Biochemist: The target is the BRCT domain of DNA ligase from Nautilia profundicola: VQKTPFTGKTVVLTGTMSKPRSEIKKMLEDMGAKVSSSVSKKTDFVIYGEDAGSKYDKAKKLGVNLLSEDDMWKMLKEGK

The starting nanobody, numbered sequentially along its chain, is: EVQLVESGGGLVQAGGSLRLSCVASGITIANAFMAWYRQPPGNERDWVATIYLTLKLYADSVKGRFTVSRDNAKNTLYLQMNSLEPEDTATYYCWDYANDIWGQGTLVTVSS

Co-folded model of the target and the binder:
Amino acid sequence: VQKTPFTGKTVVLTGTMSKPRSEIKKMLEDMGAKVSSSVSKKTDFVIYGEDAGSKYDKAKKLGVNLLSEDDMWKMLKEGK
Amino acid sequence: EVQLVESGGGLVQAGGSLRLSCVASGITIANAFMAWYRQPPGNERDWVATIYLTLKLYADSVKGRFTVSRDNAKNTLYLQMNSLEPEDTATYYCWDYANDIWGQGTLVTVSS
């Protein structure tokens, strides 16, 4: 499987995004990401939209990388 | 060795169309994460389009006018450019994410 920016990554989605979160989940899973419902120290990214809640706070507490939805789209455009 | 070779550039009048090709060797493009970029004269490279499986993304400036596609049998990535504007004048590059390899570029000049 050829590599993408999200291949092999564990991600959590939170907050309101520009598309339904189920659609974003499927896109990321097609790239070989694991989309989890809970944040842990093994989470590579928490991707957040508007009005992000406790998962955003948990990511900050655990030191997990936080990406805005715009940052996610930039990684898909530019690969970084 | 991975190589990408762009072609199809040239001089075209505003409103015209061109199709760019990017022929790949050393990789199979069917499941590659690839993009088109362009570099206007004297400017930085700008992202144009990304393709991965069924995912296709476009810069706002080209959305609705440009279409990225591929022909897996020919191992070739395409950029169909319609309704060209002078602002589309640039050297166009294809890029392979996994190997961080660029083609040499193909020049597109759009005259008014």
């Amino acid at each position: 499987v050829q590599k993408t920016p999200f291949t092999g990554k564990t991600v959590v989605l939170t907050g309101t995004m520009s598309k339904p979160r189920s659609e974003i989940k499927k896109m990321l899973e097609d790239m070989g990401a694991k989309v989890s419902s809970s944040v842990s120290k093994k989470t590579d990214f928490v991707i957040y939209g508007e009005d992000a809640g406790s998962k955003y706070d948990k990511a900050k507490k655990l030191g997990v990388n936080l990406l805005s939805e715009d940052d996610m789209w930039k990684m898909l455009k530019e690969g970084k | 060795e991975v190589q990408l070779v762009e072609s199809g550039g040239g001089l075209v009048q505003a409103g015209g169309s061109l199709r760019l090709s990017c022929v790949a060797s050393g990789i199979t493009i069917a499941n590659a994460f690839m993009a088109w970029y362009r570099q206007p004269p004297g400017n930085e490279r700008d992202w144009v389009a990304t393709i991965y499986l069924t995912l296709k993304l476009y810069a706002d400036s080209v959305k609705g006018r440009f279409t990225v596609s591929r022909d897996n049998a020919k191992n070739t990535l395409y950029l169909q450019m319609n309704s060209l504007e002078p602002e589309d004048t640039a050297t166009y590059y294809c890029w392979d994410y996994a190997n961080d390899i660029w083609g040499q570029g193909t020049l597109v000049t759009v005259s008014s």

Structural biologist: All structures and outcomes here are computed predictions, not measurements.

Biochemist: What does L55Y do in the nanobody's CDR2?

Structural biologist: The modelled interface improves, so this mutant becomes the template. Leu55 only grazes the target's Met27 and Met31. Tyr55 rests against Met27 and Asp30 and hydrogen-bonds to Asp30, so a ring with a polar tip seems to suit this partly greasy, partly charged helix.

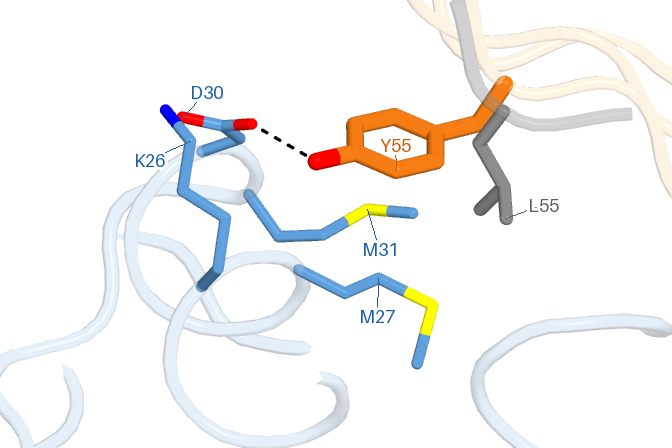
L55Y near target Met27, Asp30 and Met31, with the old side chain gray, the new one orange and target residues blue. Dashes in these pictures mark polar contacts in a single prediction; only those that persist from model to model count as bonds in the text.

Biochemist: And F33I, in CDR1?

Structural biologist: It scores far below the template. Phe33 lies against the target's Thr4, Pro5, Met31, Leu76 and Gly79, bridging three stretches of chain. With isoleucine, no reliable binding pose emerges. A short, branched side chain probably cannot replace that flat ring.

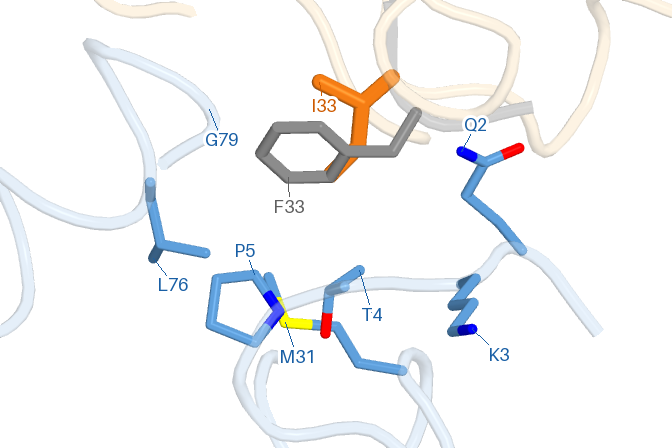
F33I with target Thr4, Pro5, Met31, Leu76 and Gly79.

Biochemist: How about Y52L in CDR2 with A98P in CDR3?

Structural biologist: Predicted binding is reduced. Leu52 keeps the tyrosine's contacts with target Thr4 and Met31 but loses its hydrogen bond to the Asp30 backbone. Pro98 sits closer against target Lys3 than alanine does. The lost bond may matter, but the two changes cannot be separated.

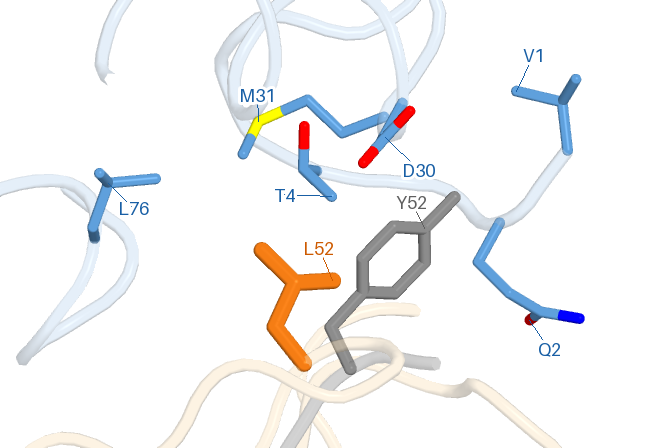
Y52L near target Thr4, Asp30 and Met31.

Biochemist: What happens with F33E plus T50V in CDR2?

Structural biologist: The mutant underperforms badly in silico, with no trustworthy pose. Glutamate brings a charge to Phe33's largely nonpolar site, and valine lacks the hydroxyl with which Thr50 can bond to the target's Lys77 backbone. Either could be responsible.

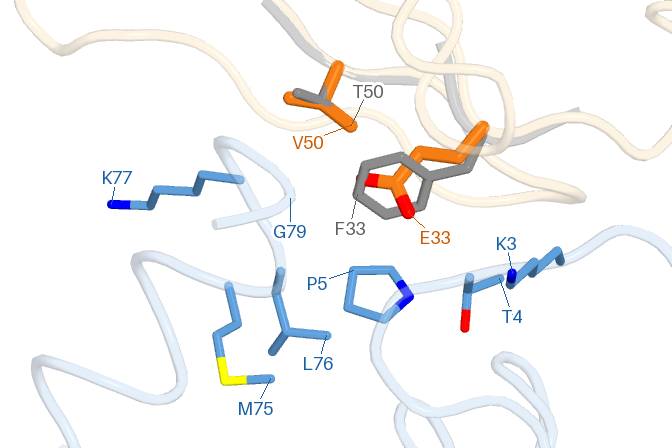
F33E and T50V laid onto the earlier design's pose, near target Thr4, Pro5, Leu76 and Lys77.

Biochemist: And F33L?

Structural biologist: It is predicted to bind worse. Of the ring's partners, Leu33 keeps only target Thr4. The nanobody's framework contacts shift too, with Trp47 losing its bond to the target's Lys77 backbone. Hydrophobicity alone does not appear sufficient at 33.

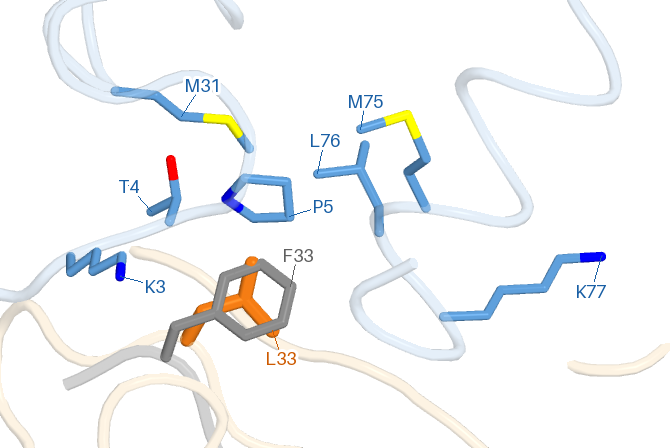
F33L with target Thr4, Pro5, Met31 and Leu76.

Biochemist: What about L57W, in CDR2?

Structural biologist: This one outperforms the template in silico and replaces it. Trp57 keeps leucine's contacts with target Leu76 and Lys77 and also reaches Met27. The broad indole plausibly covers more nonpolar surface across these helices. Elsewhere, the nanobody's Tyr37 gains contact with target Lys80.

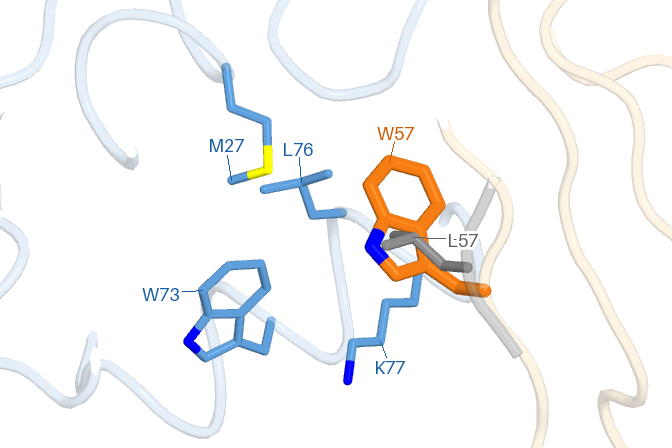
L57W beside target Met27, Trp73, Leu76 and Lys77.

Biochemist: How do N31S in CDR1 and Y97V in CDR3 fare together?

Structural biologist: The modelled interface deteriorates. Asn31 hardly meets the target, whereas Ser31 touches its Val1 and forms a backbone-to-backbone bond with Gln2. But Tyr97 covers target Lys3, Thr4, Pro5 and Gly79, and valine retains only Gly79. That loss may outweigh the gain, though neither change is tested alone.

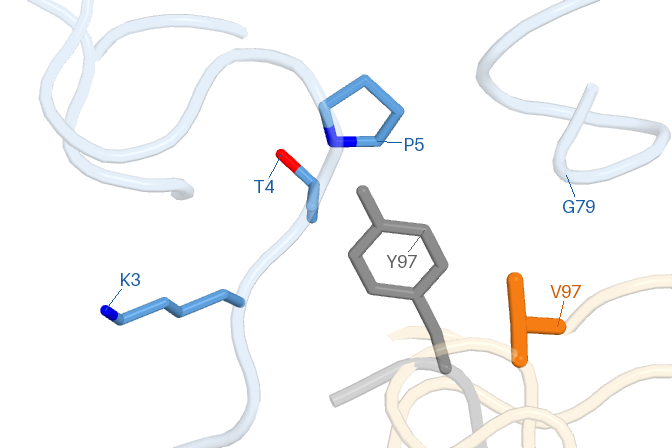
Y97V with target Lys3, Thr4, Pro5 and Gly79.

Biochemist: What does Y55I do?

Structural biologist: Predicted binding is sharply reduced, and the pose becomes uncertain. Isoleucine has neither the ring that meets target Met27 nor the hydroxyl for Asp30. Yet the starting leucine lacks both as well, so isoleucine's branching next to the backbone may also matter. The contacts cannot settle that.

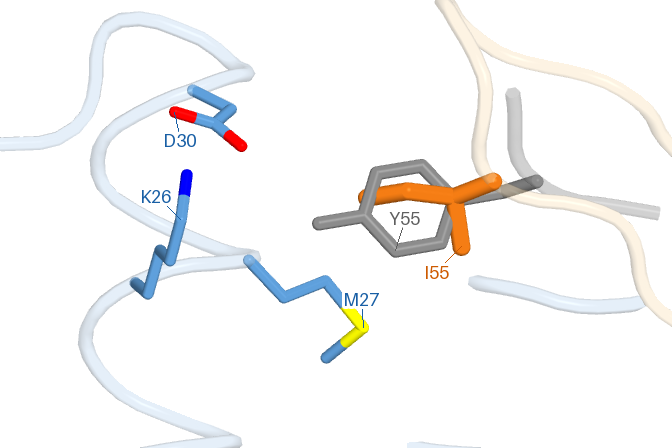
Y55I near target Lys26, Met27 and Asp30.

Biochemist: And L53D with Y55R, both in CDR2?

Structural biologist: The pair scores far below the template, without a dependable pose. Leu53 just brushes target Asp30, so aspartate could put like charges together. Arginine might in principle pair with Asp30, but it gives up Tyr55's ring and lies near target Lys26. Neither explanation is isolated.

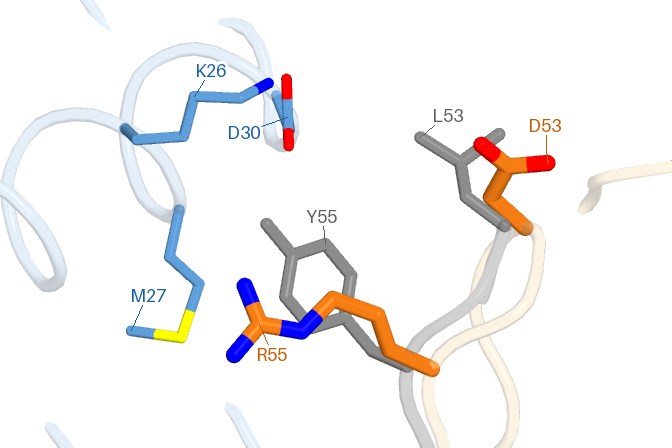
L53D and Y55R laid onto the earlier design's pose, near target Lys26, Met27 and Asp30.

Biochemist: What about Y97F?

Structural biologist: Predicted binding is essentially unchanged, and the template keeps Tyr97. Phenylalanine covers the same target residues, Lys3, Thr4, Pro5 and Gly79, which suggests that the ring does the work and the hydroxyl is dispensable.

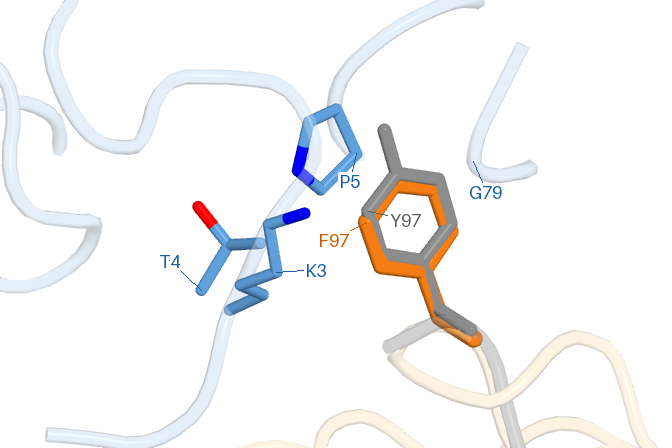
Y97F with target Lys3, Thr4, Pro5 and Gly79.

Biochemist: And W95Q, in CDR3?

Structural biologist: It underperforms in silico. Trp95 leans on Gly79 and Lys80 at the target's C-terminus, while glutamine makes no lasting contact. The nanobody's Phe33 and Tyr37 also lose their hold on Gly79 and Lys80, respectively, so the indole may help position that tail.

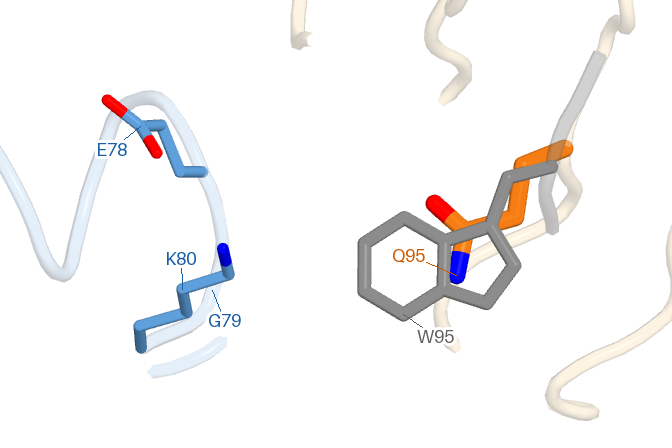
W95Q beside target Glu78, Gly79 and Lys80.

Biochemist: How does F33R come out?

Structural biologist: It is predicted to bind much worse. Arg33 hydrogen-bonds to the backbone of target Met75, Leu76 and Gly79, and its own backbone bonds to Gln2. However, all the ring's packing disappears. The new bonds apparently cannot pay for that loss and for placing a charge in this site.

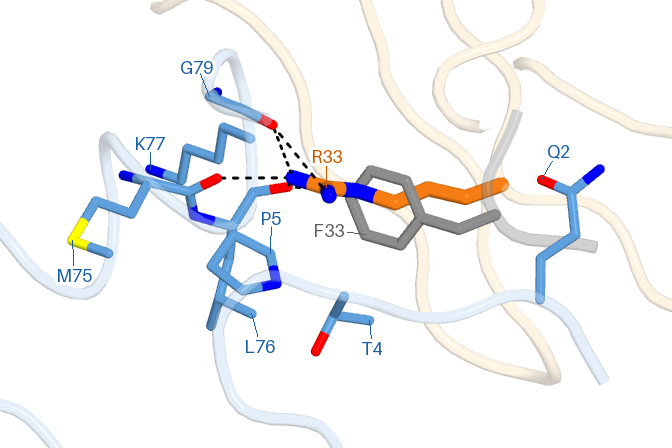
F33R with target Gln2, Thr4, Pro5, Met75, Leu76 and Gly79.

Biochemist: What about Y97S and A98N, both in CDR3?

Structural biologist: The modelled interface deteriorates severely, leaving no credible pose. Serine removes the ring that covers target Lys3, Thr4 and Pro5, and asparagine puts a larger, polar group where Ala98 meets Lys3. Losing the ring is a plausible cause, but asparagine may contribute.

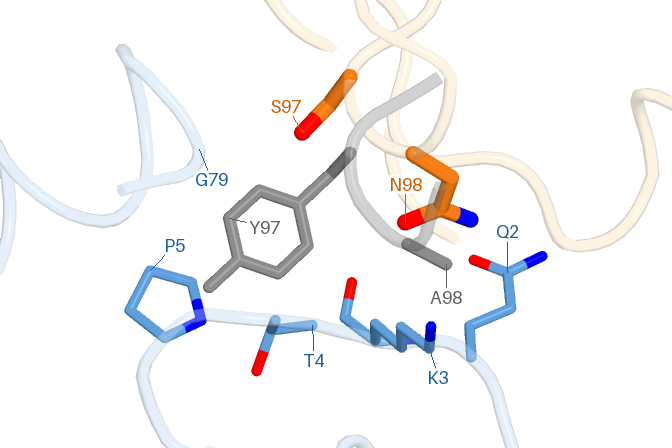
Y97S and A98N near target Lys3, Thr4, Pro5 and Gly79.

Biochemist: And F33Y with L53Y?

Structural biologist: This mutant scores above the template, and both changes carry forward. Tyr33 retains all of phenylalanine's packing and adds hydrogen bonds to the backbone of target Leu76, Lys77 and Gly79. Its hydroxyl seems well placed for polar backbone groups at the helix end. Tyr53 trades leucine's marginal contact with target Asp30 for packing against Gln2, and the nanobody's Ala30 backbone now bonds to Gln2. Either change, or both, could supply the gain.

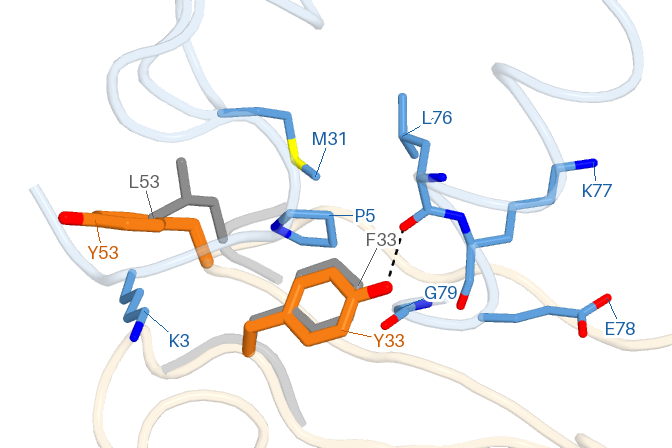
F33Y and L53Y, with target Pro5, Met31, Leu76, Lys77 and Gly79.

Biochemist: What does Y33P do?

Structural biologist: Predicted binding is greatly reduced, and no convincing pose remains. Proline offers neither tyrosine's aromatic face nor its bonds to the target backbone, and it may also distort the end of CDR1.

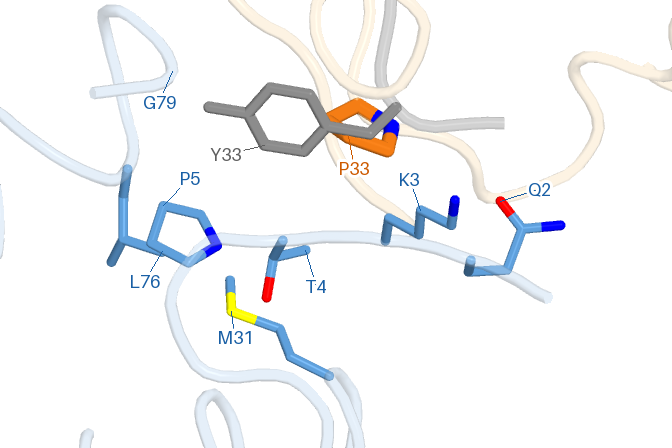
Y33P near target Thr4, Pro5, Met31, Leu76 and Gly79.

Biochemist: How about Y52F with W57I?

Structural biologist: Together they score far below the template. Phe52 loses the bond to the target's Asp30 backbone and shifts from Thr4 and Asp30 toward Met27 and Leu76, keeping Met31. Ile57 still touches target Leu76 and Lys77 and adds Trp73. The nanobody's Tyr33 and Trp95 lose some contacts too. The interface seems to rearrange unfavorably, but the blame cannot be divided.

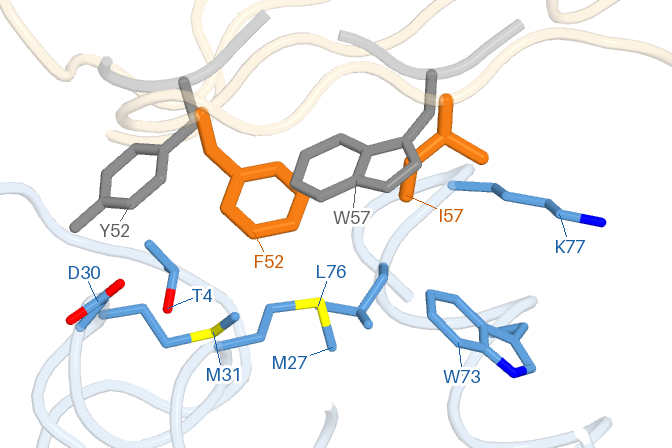
Y52F and W57I with target Met27, Asp30, Met31, Trp73, Leu76 and Lys77.

Biochemist: And Y52M?

Structural biologist: The mutant is predicted to bind worse. Methionine keeps target Thr4 and Met31 but loses both the packing against Asp30 and the bond to its backbone. This single change supports the idea that tyrosine's hold on Asp30 matters, since the leucine and phenylalanine mutants lack that bond too.

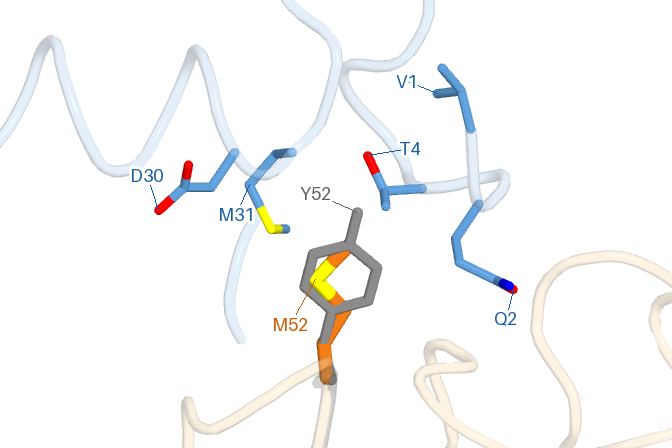
Y52M near target Thr4, Asp30 and Met31.

Biochemist: What about Y33H?

Structural biologist: It scores about level with the template, so Tyr33 stays. His33 keeps only the contact with target Thr4 and a bond to the Leu76 backbone, while the nanobody's Tyr52 moves its hydrogen bond from target Asp30 to Gln2. Histidine is also a flat ring with polar atoms, but the thinner contacts do not explain the tie.

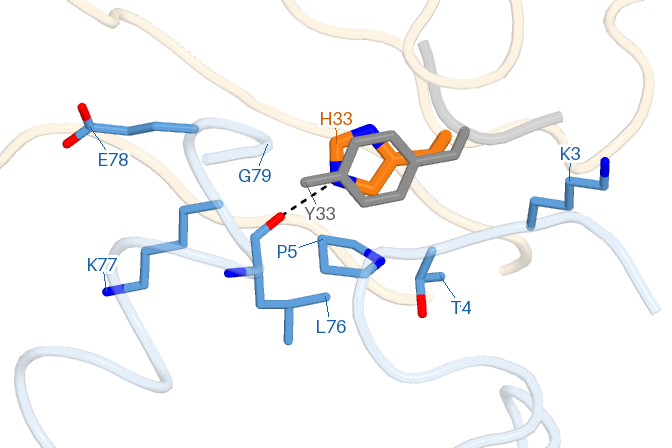
Y33H with target Thr4, Pro5, Leu76, Lys77 and Gly79.

Biochemist: Which design is best overall?

Structural biologist: The one carrying F33Y, L53Y, L55Y and L57W. It is predicted to bind far better than the starting nanobody, with a confidently modelled interface. Its sequence is: EVQLVESGGGLVQAGGSLRLSCVASGITIANAYMAWYRQPPGNERDWVATIYYTYKWYADSVKGRFTVSRDNAKNTLYLQMNSLEPEDTATYYCWDYANDIWGQGTLVTVSS

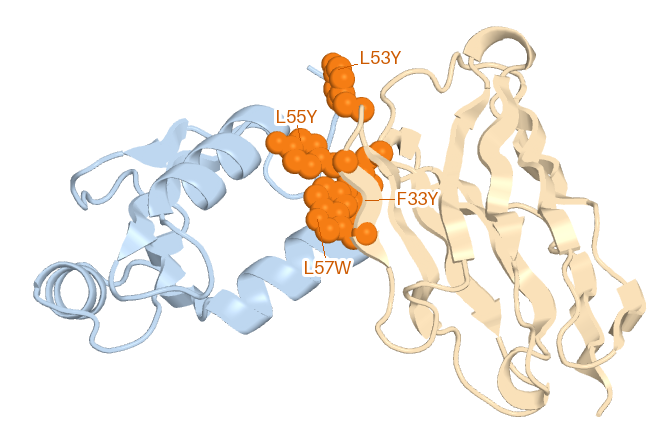
The final complex, with the target pale blue, the nanobody pale orange and side chains that differ from the start as orange spheres.

Biochemist: So what does this target want from a binder?

Structural biologist: The predictions favor aromatic side chains, often with a polar group that reaches the target's backbone. Nanobody position 33 is central, lying among target Thr4, Pro5, Met31, Leu76 and Gly79. Tyrosine suits it, histidine does about as well, and phenylalanine is workable.

In CDR2, they favor tyrosines at 52 and 55, bonding to target Asp30 and packing against Met31 and Met27, respectively. Tryptophan is preferred at 57, over target Leu76 and Lys77, although its Met27 contact does not persist in the final model. Tyr53 meets target Gln2, but its separate value is unknown.

In CDR3, they favor tryptophan at 95, beside target Gly79, and tyrosine or phenylalanine at 97, over Lys3, Thr4 and Pro5. The nanobody's Tyr37, Trp47 and Thr50 bond to the backbone of target Lys77 or Glu78, though none is tested alone.

The predictions disfavor aliphatic residues, proline and charges at 33, isoleucine at 55, methionine at 52 and glutamine at 95. Small residues at 97 and charges at 53 and 55 also look risky, on the evidence of paired changes. Extra hydrogen bonds appear most useful when the ring packing stays intact.